# Substitutions in a nanobody against a DUF192 domain-containing protein

The target was a DUF192 domain-containing protein from Candidatus Pacearchaeota.

Target sequence: MGLNAELFIDDKSVVIKDIKKMNGLWKGKGLMFASKDKADALLFEFSTDVNRTISSIFCPPFLGVWLSEDNKVIDYKIISPGKFSISSPRPFRKLIEVPLNSKYSDVIEFVLERGKV

Starting nanobody (VHH), numbered sequentially rather than by an antibody scheme: QVQLVESGGGLVQAGGSLRLSCAASGSTSGFIGMGWYRQAPGKQRELVATIYIGDSTIYADSVKGRFTISRDNAKNTVYLQMNSLKPEDTAVYYCRHYGRYRGRTGSYWGQGTQVTVSS

The two are predicted to dock like this:
């Protein structure tokens, strides 16, 4: 079942379409071995706030979005392949991994616009 | 902190080719991506192509198969090879550099280079 999520940053929003909800055994895989050009966004949900690191070992590049239970953005980062440990600054309830491909160009542009110098 | 030097624009006949270059200098650590946008008279600026860290690429539908973005590994330079040009490709083309600057995500824009495609 594909999911859509609406992300709010600074009173503006973007919809992430075609999210694959990860559960059980498949949480460990994430975007590992996924195609750069064809991968879907992934949603990870936890039963409590967690302080886990994530890995990009064997993953294509992706945007990580760490969220609270009520979908407020805690942090977001562009994550290069081959990193052992990437952390949120605070405990989080949800994580969305958005591959850097054409399917998600509107989401990537929306998020990157928020860091202008 | 980041300066962008664009080159390669000009006038070309329909069906022709141009190659745009954009060299980034300054504080380029924390590279996220570089790309090209364009703005035709009376239209909104639109994404043309972006290459991200890890060599993931994004293209606008209107240029897929005709334009190719690439990056020189060593030089913080991106190229846009534009083939089979059409009059509707006429626009000012802007380079954009995405990065982390002092721990924050941001971007810088070039001054633009004119591409004109005549019939």
């Amino acid at each position: 079942m594909g999911l859509n999520a609406e992300l709010f940053i600074d009173d503006k929003s973007v919809v992430i379409k075609d999210i694959k909800k990860m559960n059980g055994l498949w949480k460990g895989k994430g975007l590992m071995f996924a195609s750069k050009d064809k991968a879907d966004a992934l949603l990870f949900e936890f039963s409590t706030d967690v302080n886990r690191t994530i890995s990009s070992i064997f993953c294509p590049p992706f945007l990580g979005v760490w969220l609270s239970e009520d979908n407020k953005v805690i942090d977001y980062k562009i994550i290069s392949p081959g990193k052992f440990s990437i952390s949120s600054p605070r405990p989080f309830r949800k994580l969305i991994e958005v591959p850097l491909n054409s399917k998600y160009s509107d989401v990537i542009e929306f998020v990157l616009e928020r860091g202008k110098v | 902190q980041v300066q962008l030097v664009e080159s390669g624009g000009g006038l070309v006949q329909a069906g022709g080719s141009l190659r745009l270059s954009c060299a980034a200098s300054g504080s380029t650590s924390g590279f996220i991506g570089m790309g090209w946008y364009r703005q035709a008279p009376g239209k909104q600026r639109e994404l043309v192509a972006t290459i991200y860290i890890g060599d993931s690429t994004i293209y606008a539908d209107s240029v897929k198969g005709r334009f190719t973005i690439s990056r020189d590994n060593a030089k913080n330079t991106v190229y846009l090879q534009m083939n089979s040009l059409k009059p509707e490709d006429t626009a000012v083309y802007y380079c954009r550099h995405y990065g982390r600057y002092r721990g924050r995500t941001g971007s810088y824009w070039g001054q633009g280079t004119q591409v004109t495609v005549s019939s």

All structures and binding outcomes below are computed predictions, not measurements.

## Ile32→Ala + Gly54→Glu + Arg96→Asn + Tyr108→Ile

In the starting binder, Ile32 of CDR1 lay against target Ile78 and Leu112, and the backbone of Gly54 in CDR2 hydrogen-bonded to target Lys36. In CDR3, Arg96 formed salt bridges with target Glu109 and Glu113, while Tyr108 had no steady contact. The variant ranked lower than the start and could not be placed reliably. Lost hydrophobic packing or charge pairing may have contributed.

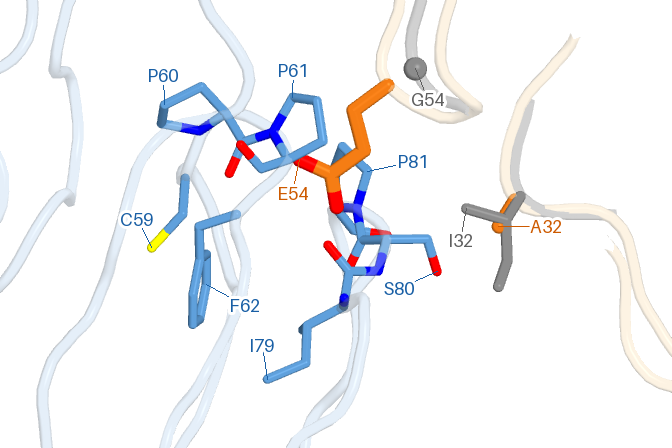
Gly54→Glu and Ile32→Ala laid onto the earlier pose near target Pro61, Phe62 and Ser80, with old side chains gray, new ones orange and target residues blue. Each close-up shows one of several predicted models, with close polar atoms joined by dashes; the text goes by what most predictions agree on, which may be fewer bonds.

## Thr105→Leu

Binder Thr105, in CDR3, touched target Leu112 and shared a backbone hydrogen bond with target Gly115. Predicted binding was essentially unchanged, so the start remained the best design so far. Leucine rested against Gly115 and gave up both original interactions, perhaps an even trade.

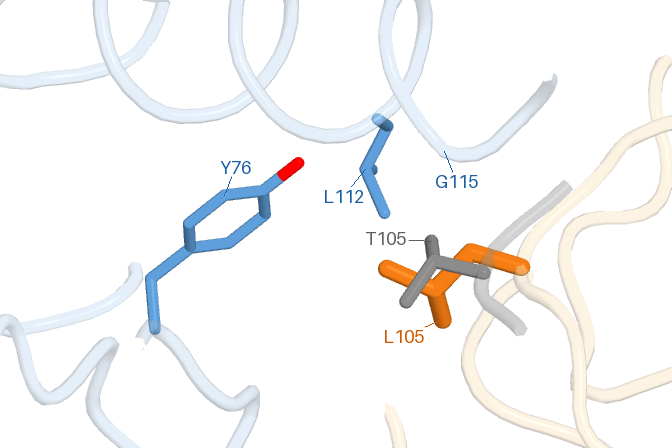
Thr105→Leu beside target Tyr76, Leu112 and Gly115.

## Ile53→Thr + Ile58→Pro + Arg100→Leu + Ser107→His

In CDR2, Ile53 contacted target Ser80, and Ile58 lay across target Asn101, Ser102 and Ser105. In CDR3, Arg100 grazed target Lys77 and Ser107 had no regular partner. This variant ranked about level with the start and was not kept. Its pose was uncertain, leaving the tolerance unexplained.

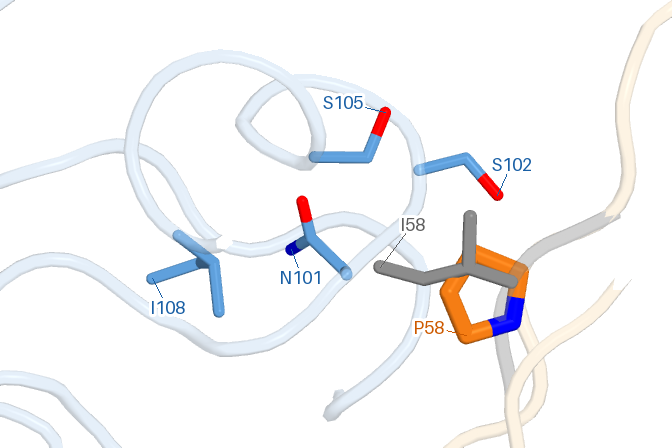
Ile58→Pro near target Asn101, Ser102, Ser105 and Ile108.

## Ile32→Met + Arg96→Asn + Thr105→Asn + Ser107→Trp

Binder Ile32 and Thr105 both touched target Leu112, Arg96 paired with target Glu109 and Glu113, and Ser107 made no lasting contact. The result was a predicted loss. No dependable pose emerged, but neutral asparagine could not have preserved the salt bridges, which is one possible cause.

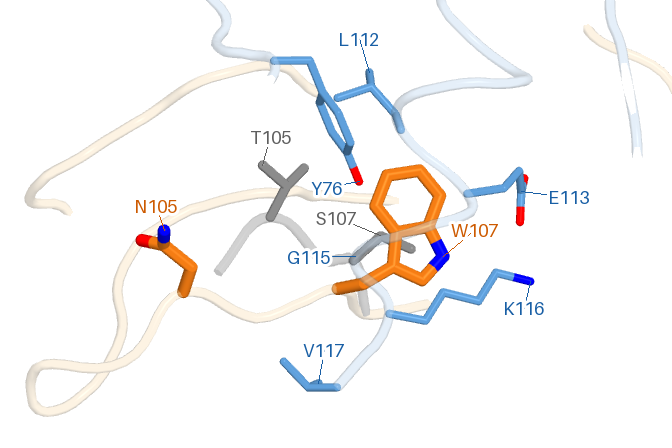
Thr105→Asn and Ser107→Trp overlaid on the earlier pose near target Tyr76, Leu112 and Glu113.

## Thr50→Tyr

Thr50, in CDR2, had no consistent contact with the target. Tyrosine here underperformed in silico. The binding geometry was unresolved, though an aromatic ring may be too large for the space beside the target's helix.

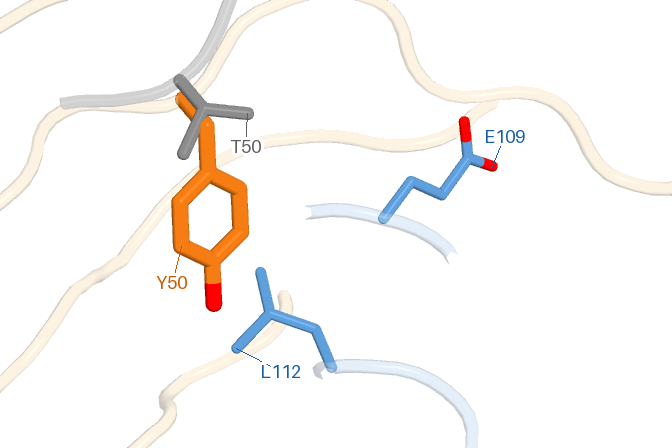
Thr50→Tyr near target Glu109 and Leu112.

## Ile32→Phe + Ser56→Trp + Arg96→Asp + Thr105→Met

Ser56, in CDR2, sat against target Pro61 and hydrogen-bonded to the backbone of target Leu100. Binder Ile32 and Thr105 met target Leu112, and Arg96 bridged the glutamates of the target's helix. The variant was inferior by the score and lacked a reliable pose. Aspartate could have repelled the glutamates, although the three larger side chains might also have crowded the interface.

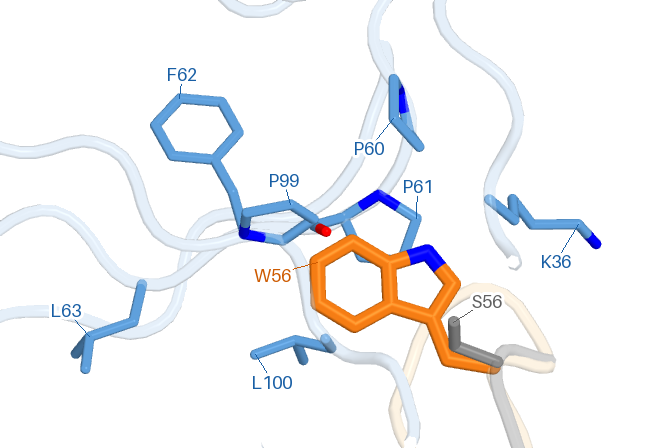
Ser56→Trp laid onto the earlier pose near target Lys36, Pro61 and Leu100.

## Thr50→Asp + Ile58→Val + Tyr98→Thr + Gly106→Ser

Binder Thr50 had no steady partner, while Ile58 covered target Asn101, Ser102 and Ser105. In CDR3, Tyr98 leaned on target Leu112 and Gly106 brushed target Gly115. This combination was predicted to bind worse. Its placement was unclear; smaller packing residues, or an added negative charge near target Glu109, could account for the loss.

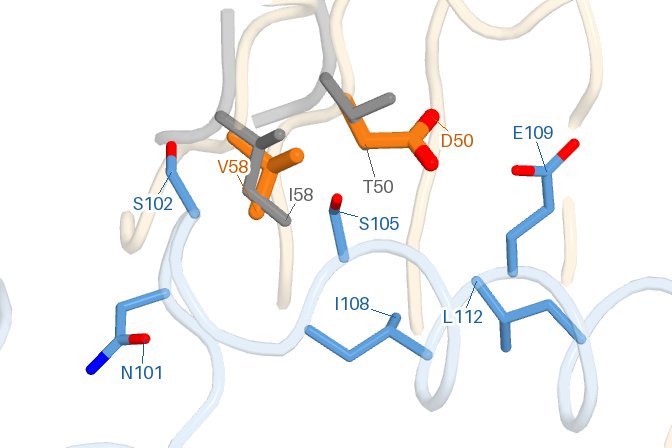
Ile58→Val and Thr50→Asp near target Asn101, Ser105, Glu109 and Leu112.

## Arg96→His

Binder Arg96, the partner of target Glu109 and Glu113, was replaced alone. The variant ranked lower, with no trustworthy pose. Histidine is shorter and mostly uncharged at neutral pH, suggesting that this acidic patch needs arginine's reach and positive charge. That would also fit the earlier losses involving asparagine and aspartate.

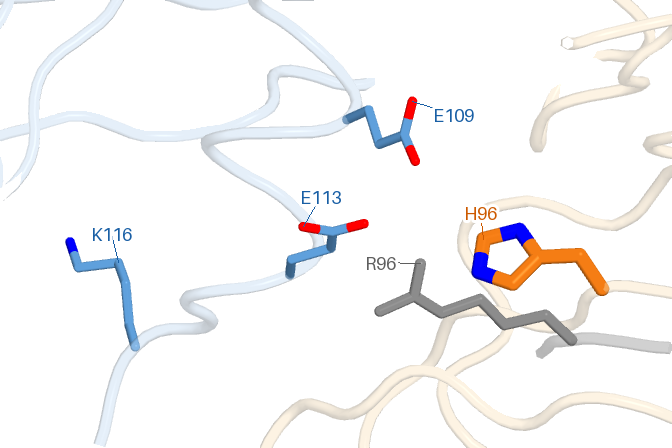
Arg96→His beside target Glu109, Glu113 and Lys116.

## Tyr52→Arg + Ser56→Tyr + Tyr101→Phe + Gly106→Ser

In CDR2, Tyr52 rested on target Leu100 and Ile108, and Ser56 engaged target Pro61 and Leu100. In CDR3, Tyr101 had no stable contact and Gly106 skimmed target Gly115. A predicted loss followed, and the complex was poorly defined. Placing a charge against hydrophobic residues may have been costly, as may the bulk at binder position 56.

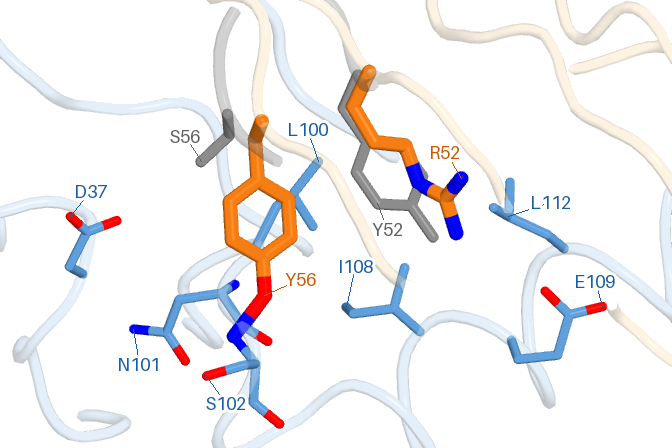
Ser56→Tyr and Tyr52→Arg near target Asp37, Leu100, Ile108 and Leu112.

## Ile53→Trp

Binder Ile53 lay against target Ser80. With tryptophan, the nanobody was predicted to bind worse. No pose was convincing, so a poor fit of the large indole against this loop is only an inference.

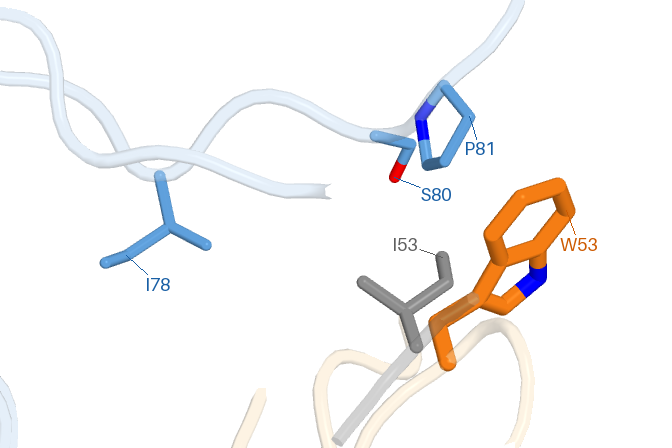
Ile53→Trp beside target Ile78, Ser80 and Pro81.

## Tyr52→Arg + Asp55→Gly + Tyr59→Leu + Gly106→Lys

Binder Tyr52 contacted target Leu100 and Ile108, whereas Asp55, Tyr59 and Gly106 only grazed target Lys36, Ser102 and Gly115, respectively. The variant underperformed in silico and had no settled pose. Removing the ring at binder position 52 was again a plausible cause, but was not isolated.

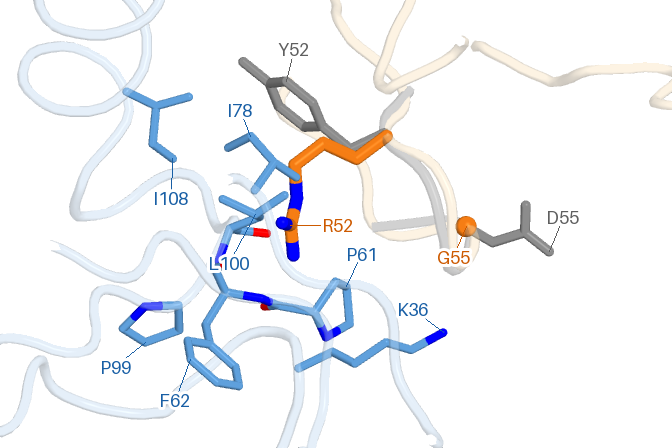
Tyr52→Arg and Asp55→Gly overlaid on the earlier pose near target Lys36, Ile78, Leu100 and Ile108.

## Arg100→Trp

Binder Arg100 made only marginal contact with target Lys77. Tryptophan proved inferior by the score. The variant could not be positioned confidently, and so slight an original contact does not explain the loss.

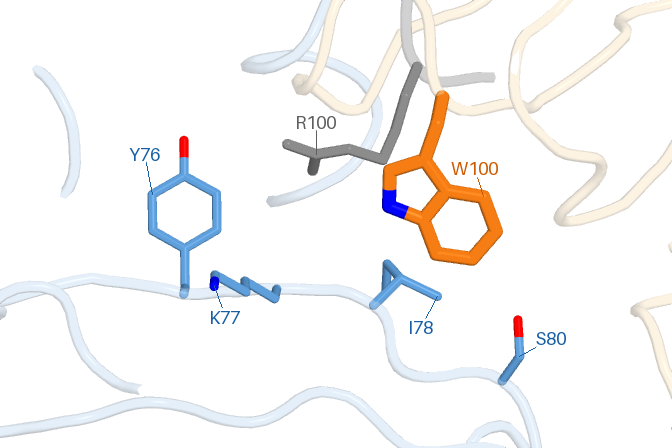
Arg100→Trp near target Tyr76, Lys77, Ile78 and Ser80.

## Gly54→Ser + Asp55→Leu + Arg96→Asn + Tyr101→Phe

Target Lys36 hydrogen-bonded to the backbone of binder Gly54 and lightly touched binder Asp55. Binder Arg96 held the target's helix glutamates, and Tyr101 had no regular partner. This set ranked lower, with an uncertain pose. Losing the arginine may have been enough, so little could be learned about the other substitutions.

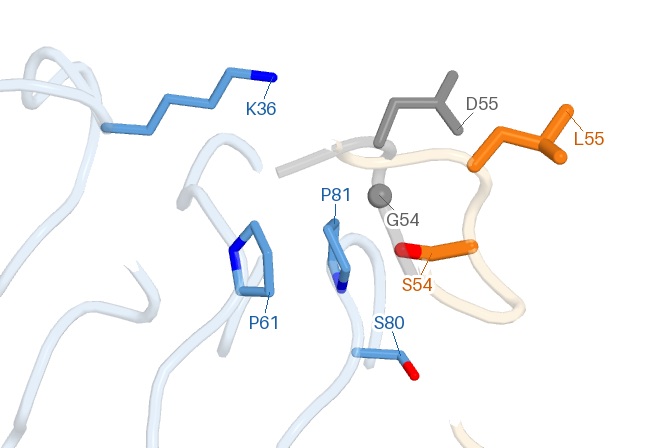
Gly54→Ser and Asp55→Leu near target Lys36, Pro61, Ser80 and Pro81.

## Ile58→Met + Tyr98→Phe + Arg100→Glu + Gly106→Leu

Binder Ile58 spanned target Asn101, Ser102 and Ser105, and Tyr98 met target Leu112. Binder Arg100 and Gly106 just reached target Lys77 and Gly115. The score hardly moved, and the start was retained.

Met58 contacted target Asn101, Ser105 and Ile108, and Phe98 stayed on Leu112, suggesting that this contact did not need the tyrosine hydroxyl. Binder Glu100 and Leu106 found no steady partners, while Ile32 and Thr105 lost contact with Leu112. Small gains and losses may have cancelled.

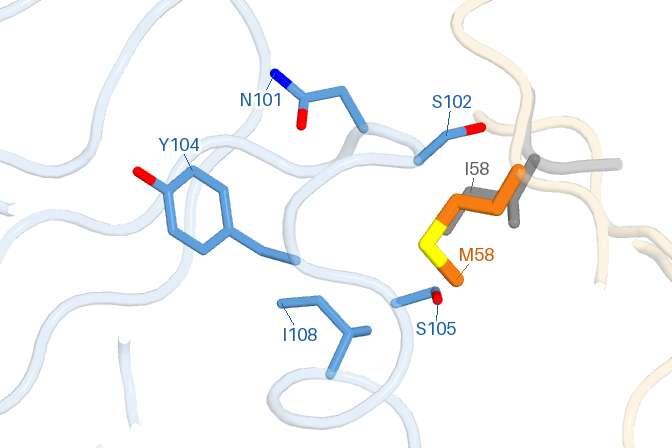
Ile58→Met beside target Asn101, Ser102, Ser105 and Ile108.

## Tyr59→Asn

Tyr59, in CDR2, brushed target Ser102. The substitution brought neither a clear predicted gain nor a loss and was not carried forward. Asparagine touched Ser102 just as lightly, consistent with a peripheral side chain.

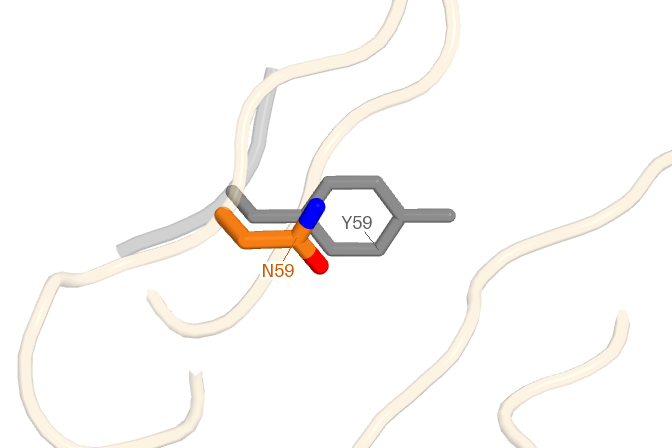
Tyr59→Asn, with no target residue close enough to be drawn.

## Thr50→Trp

Binder Thr50, in CDR2, had no lasting partner on the target. The tryptophan variant ranked lower than the best design so far, and its pose remained uncertain. As with tyrosine, the ring may have been too bulky for the space beside the target's helix. A preference for a small, uncharged side chain here would also fit the earlier loss involving aspartate.

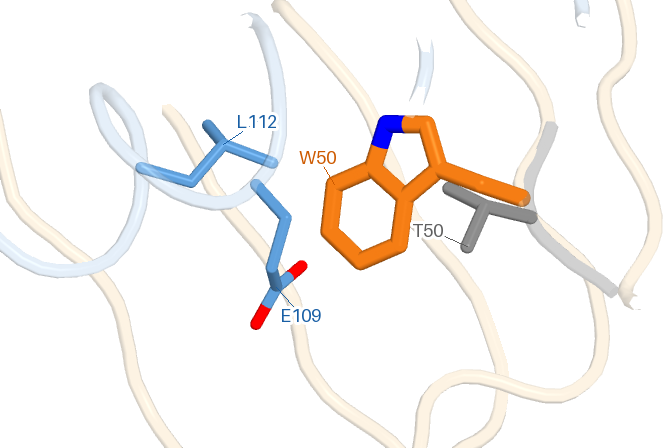
Thr50→Trp near target Glu109 and Leu112.

## Ser29→Asp + Ser56→Ala + Thr57→Val + Tyr98→Phe

Ser29, in CDR1, had no steady contact. Binder Ser56 touched target Pro61 and hydrogen-bonded to the target Leu100 backbone, Thr57 grazed target Ser102, and Tyr98 lay on target Leu112. The variant produced a large predicted gain and became the best design so far.

Ala56 nestled against Pro61 and Leu100, and the Val57 backbone took over the hydrogen bond to target Lys36 from binder Gly54. Phe98 contacted target Glu109 as well as Leu112, while Asp29 remained unengaged. Elsewhere, binder Tyr52 gained contact with Leu112, binder Ile58 reached Leu100, and binder Ile53 replaced Ile32 against target Ile78. CDR2 appeared to settle more fully onto the hydrophobic surface, which may have outweighed the lost serine hydrogen bond. No single substitution can be credited.

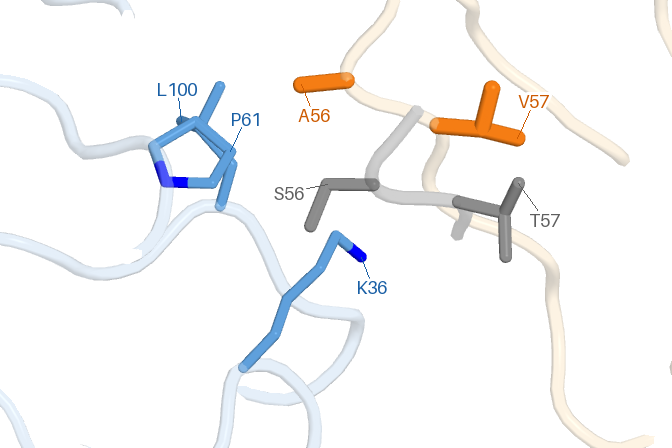
Ser56→Ala and Thr57→Val beside target Lys36, Pro61 and Leu100.

## Ile53→Glu

In the updated binder, Ile53 rested on target Ile78. The glutamate variant outperformed that design in silico and became the best design so far. Glu53 kept the Ile78 contact, and binder Tyr52 now reached Ile78 too. Glutamate's methylene groups may supply packing while its lack of a β-branch leaves room for the tyrosine. No salt bridge appeared for the new charge.

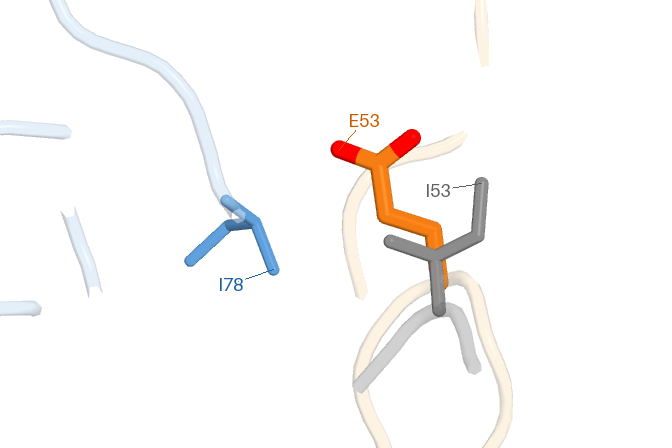
Ile53→Glu beside target Ile78.

## Tyr52→Val + Ile58→Trp + Tyr59→Thr + Arg100→Val

Binder Tyr52 now contacted target Ile78, Leu100, Ile108 and Leu112, and Ile58 lay along target Leu100, Asn101 and Ser102. Binder Tyr59 and Arg100 skimmed target Ser102 and Val117. The variant was predicted to bind far worse than the best design so far and yielded no reliable pose. Valine probably could not cover the tyrosine's hydrophobic patch, and tryptophan may have crowded the adjoining loop, but their effects were not separated.

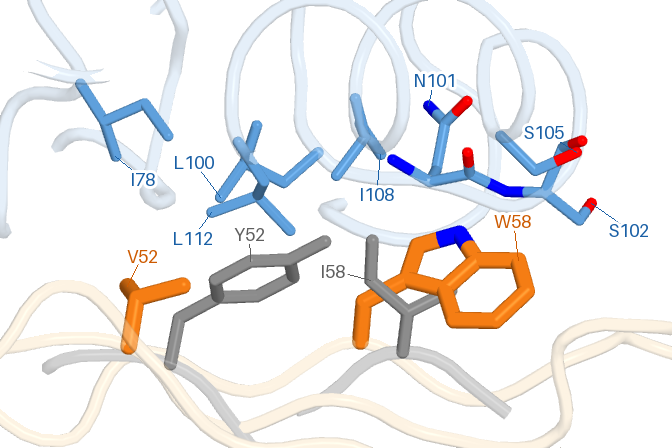
Ile58→Trp and Tyr52→Val near target Ile78, Leu100, Ser102, Ile108 and Leu112.

## The final design and what the predictions favor

The overall best design carried Ser29→Asp + Ile53→Glu + Ser56→Ala + Thr57→Val + Tyr98→Phe. It ranked far higher than the start, with a confidently predicted interface.

Final sequence: QVQLVESGGGLVQAGGSLRLSCAASGSTDGFIGMGWYRQAPGKQRELVATIYEGDAVIYADSVKGRFTISRDNAKNTVYLQMNSLKPEDTAVYYCRHFGRYRGRTGSYWGQGTQVTVSS

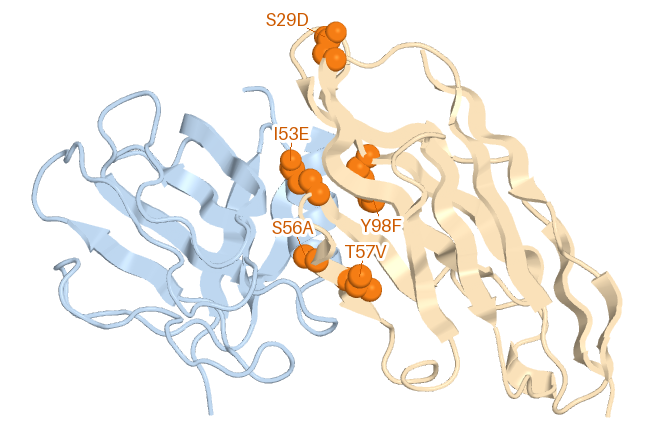
The final complex, with the target pale blue, the binder pale orange and side chains that differ from the start as orange spheres.

The predictions favor a binder that covers the target's hydrophobic Ile78, Leu100, Ile108 and Leu112. Aromatic Tyr52 of the binder reached across this patch, supported by Ile32, Ile58 and Phe98. Glutamate was preferred to isoleucine at binder position 53. A small Ala56 against target Pro61 and a Val57 backbone bond to target Lys36 were favored as part of a combination.

The predictions also favor a long, positive side chain at binder position 96, facing target Glu109 and Glu113. Polar contacts completed the modelled interface: framework Tyr37, Asp61 and Lys64 paired with target Glu109, Ser102 and Asp37, respectively, and CDR3 residues 105 to 107 hydrogen-bonded to target Tyr76, Leu112 and Glu113.

By the single substitutions, the changes to avoid are replacing binder Arg96 and placing large aromatics at positions 50, 53 or 100. Removing Tyr52 or putting a bulky ring at position 56 also accompanied predicted losses, though only alongside other substitutions.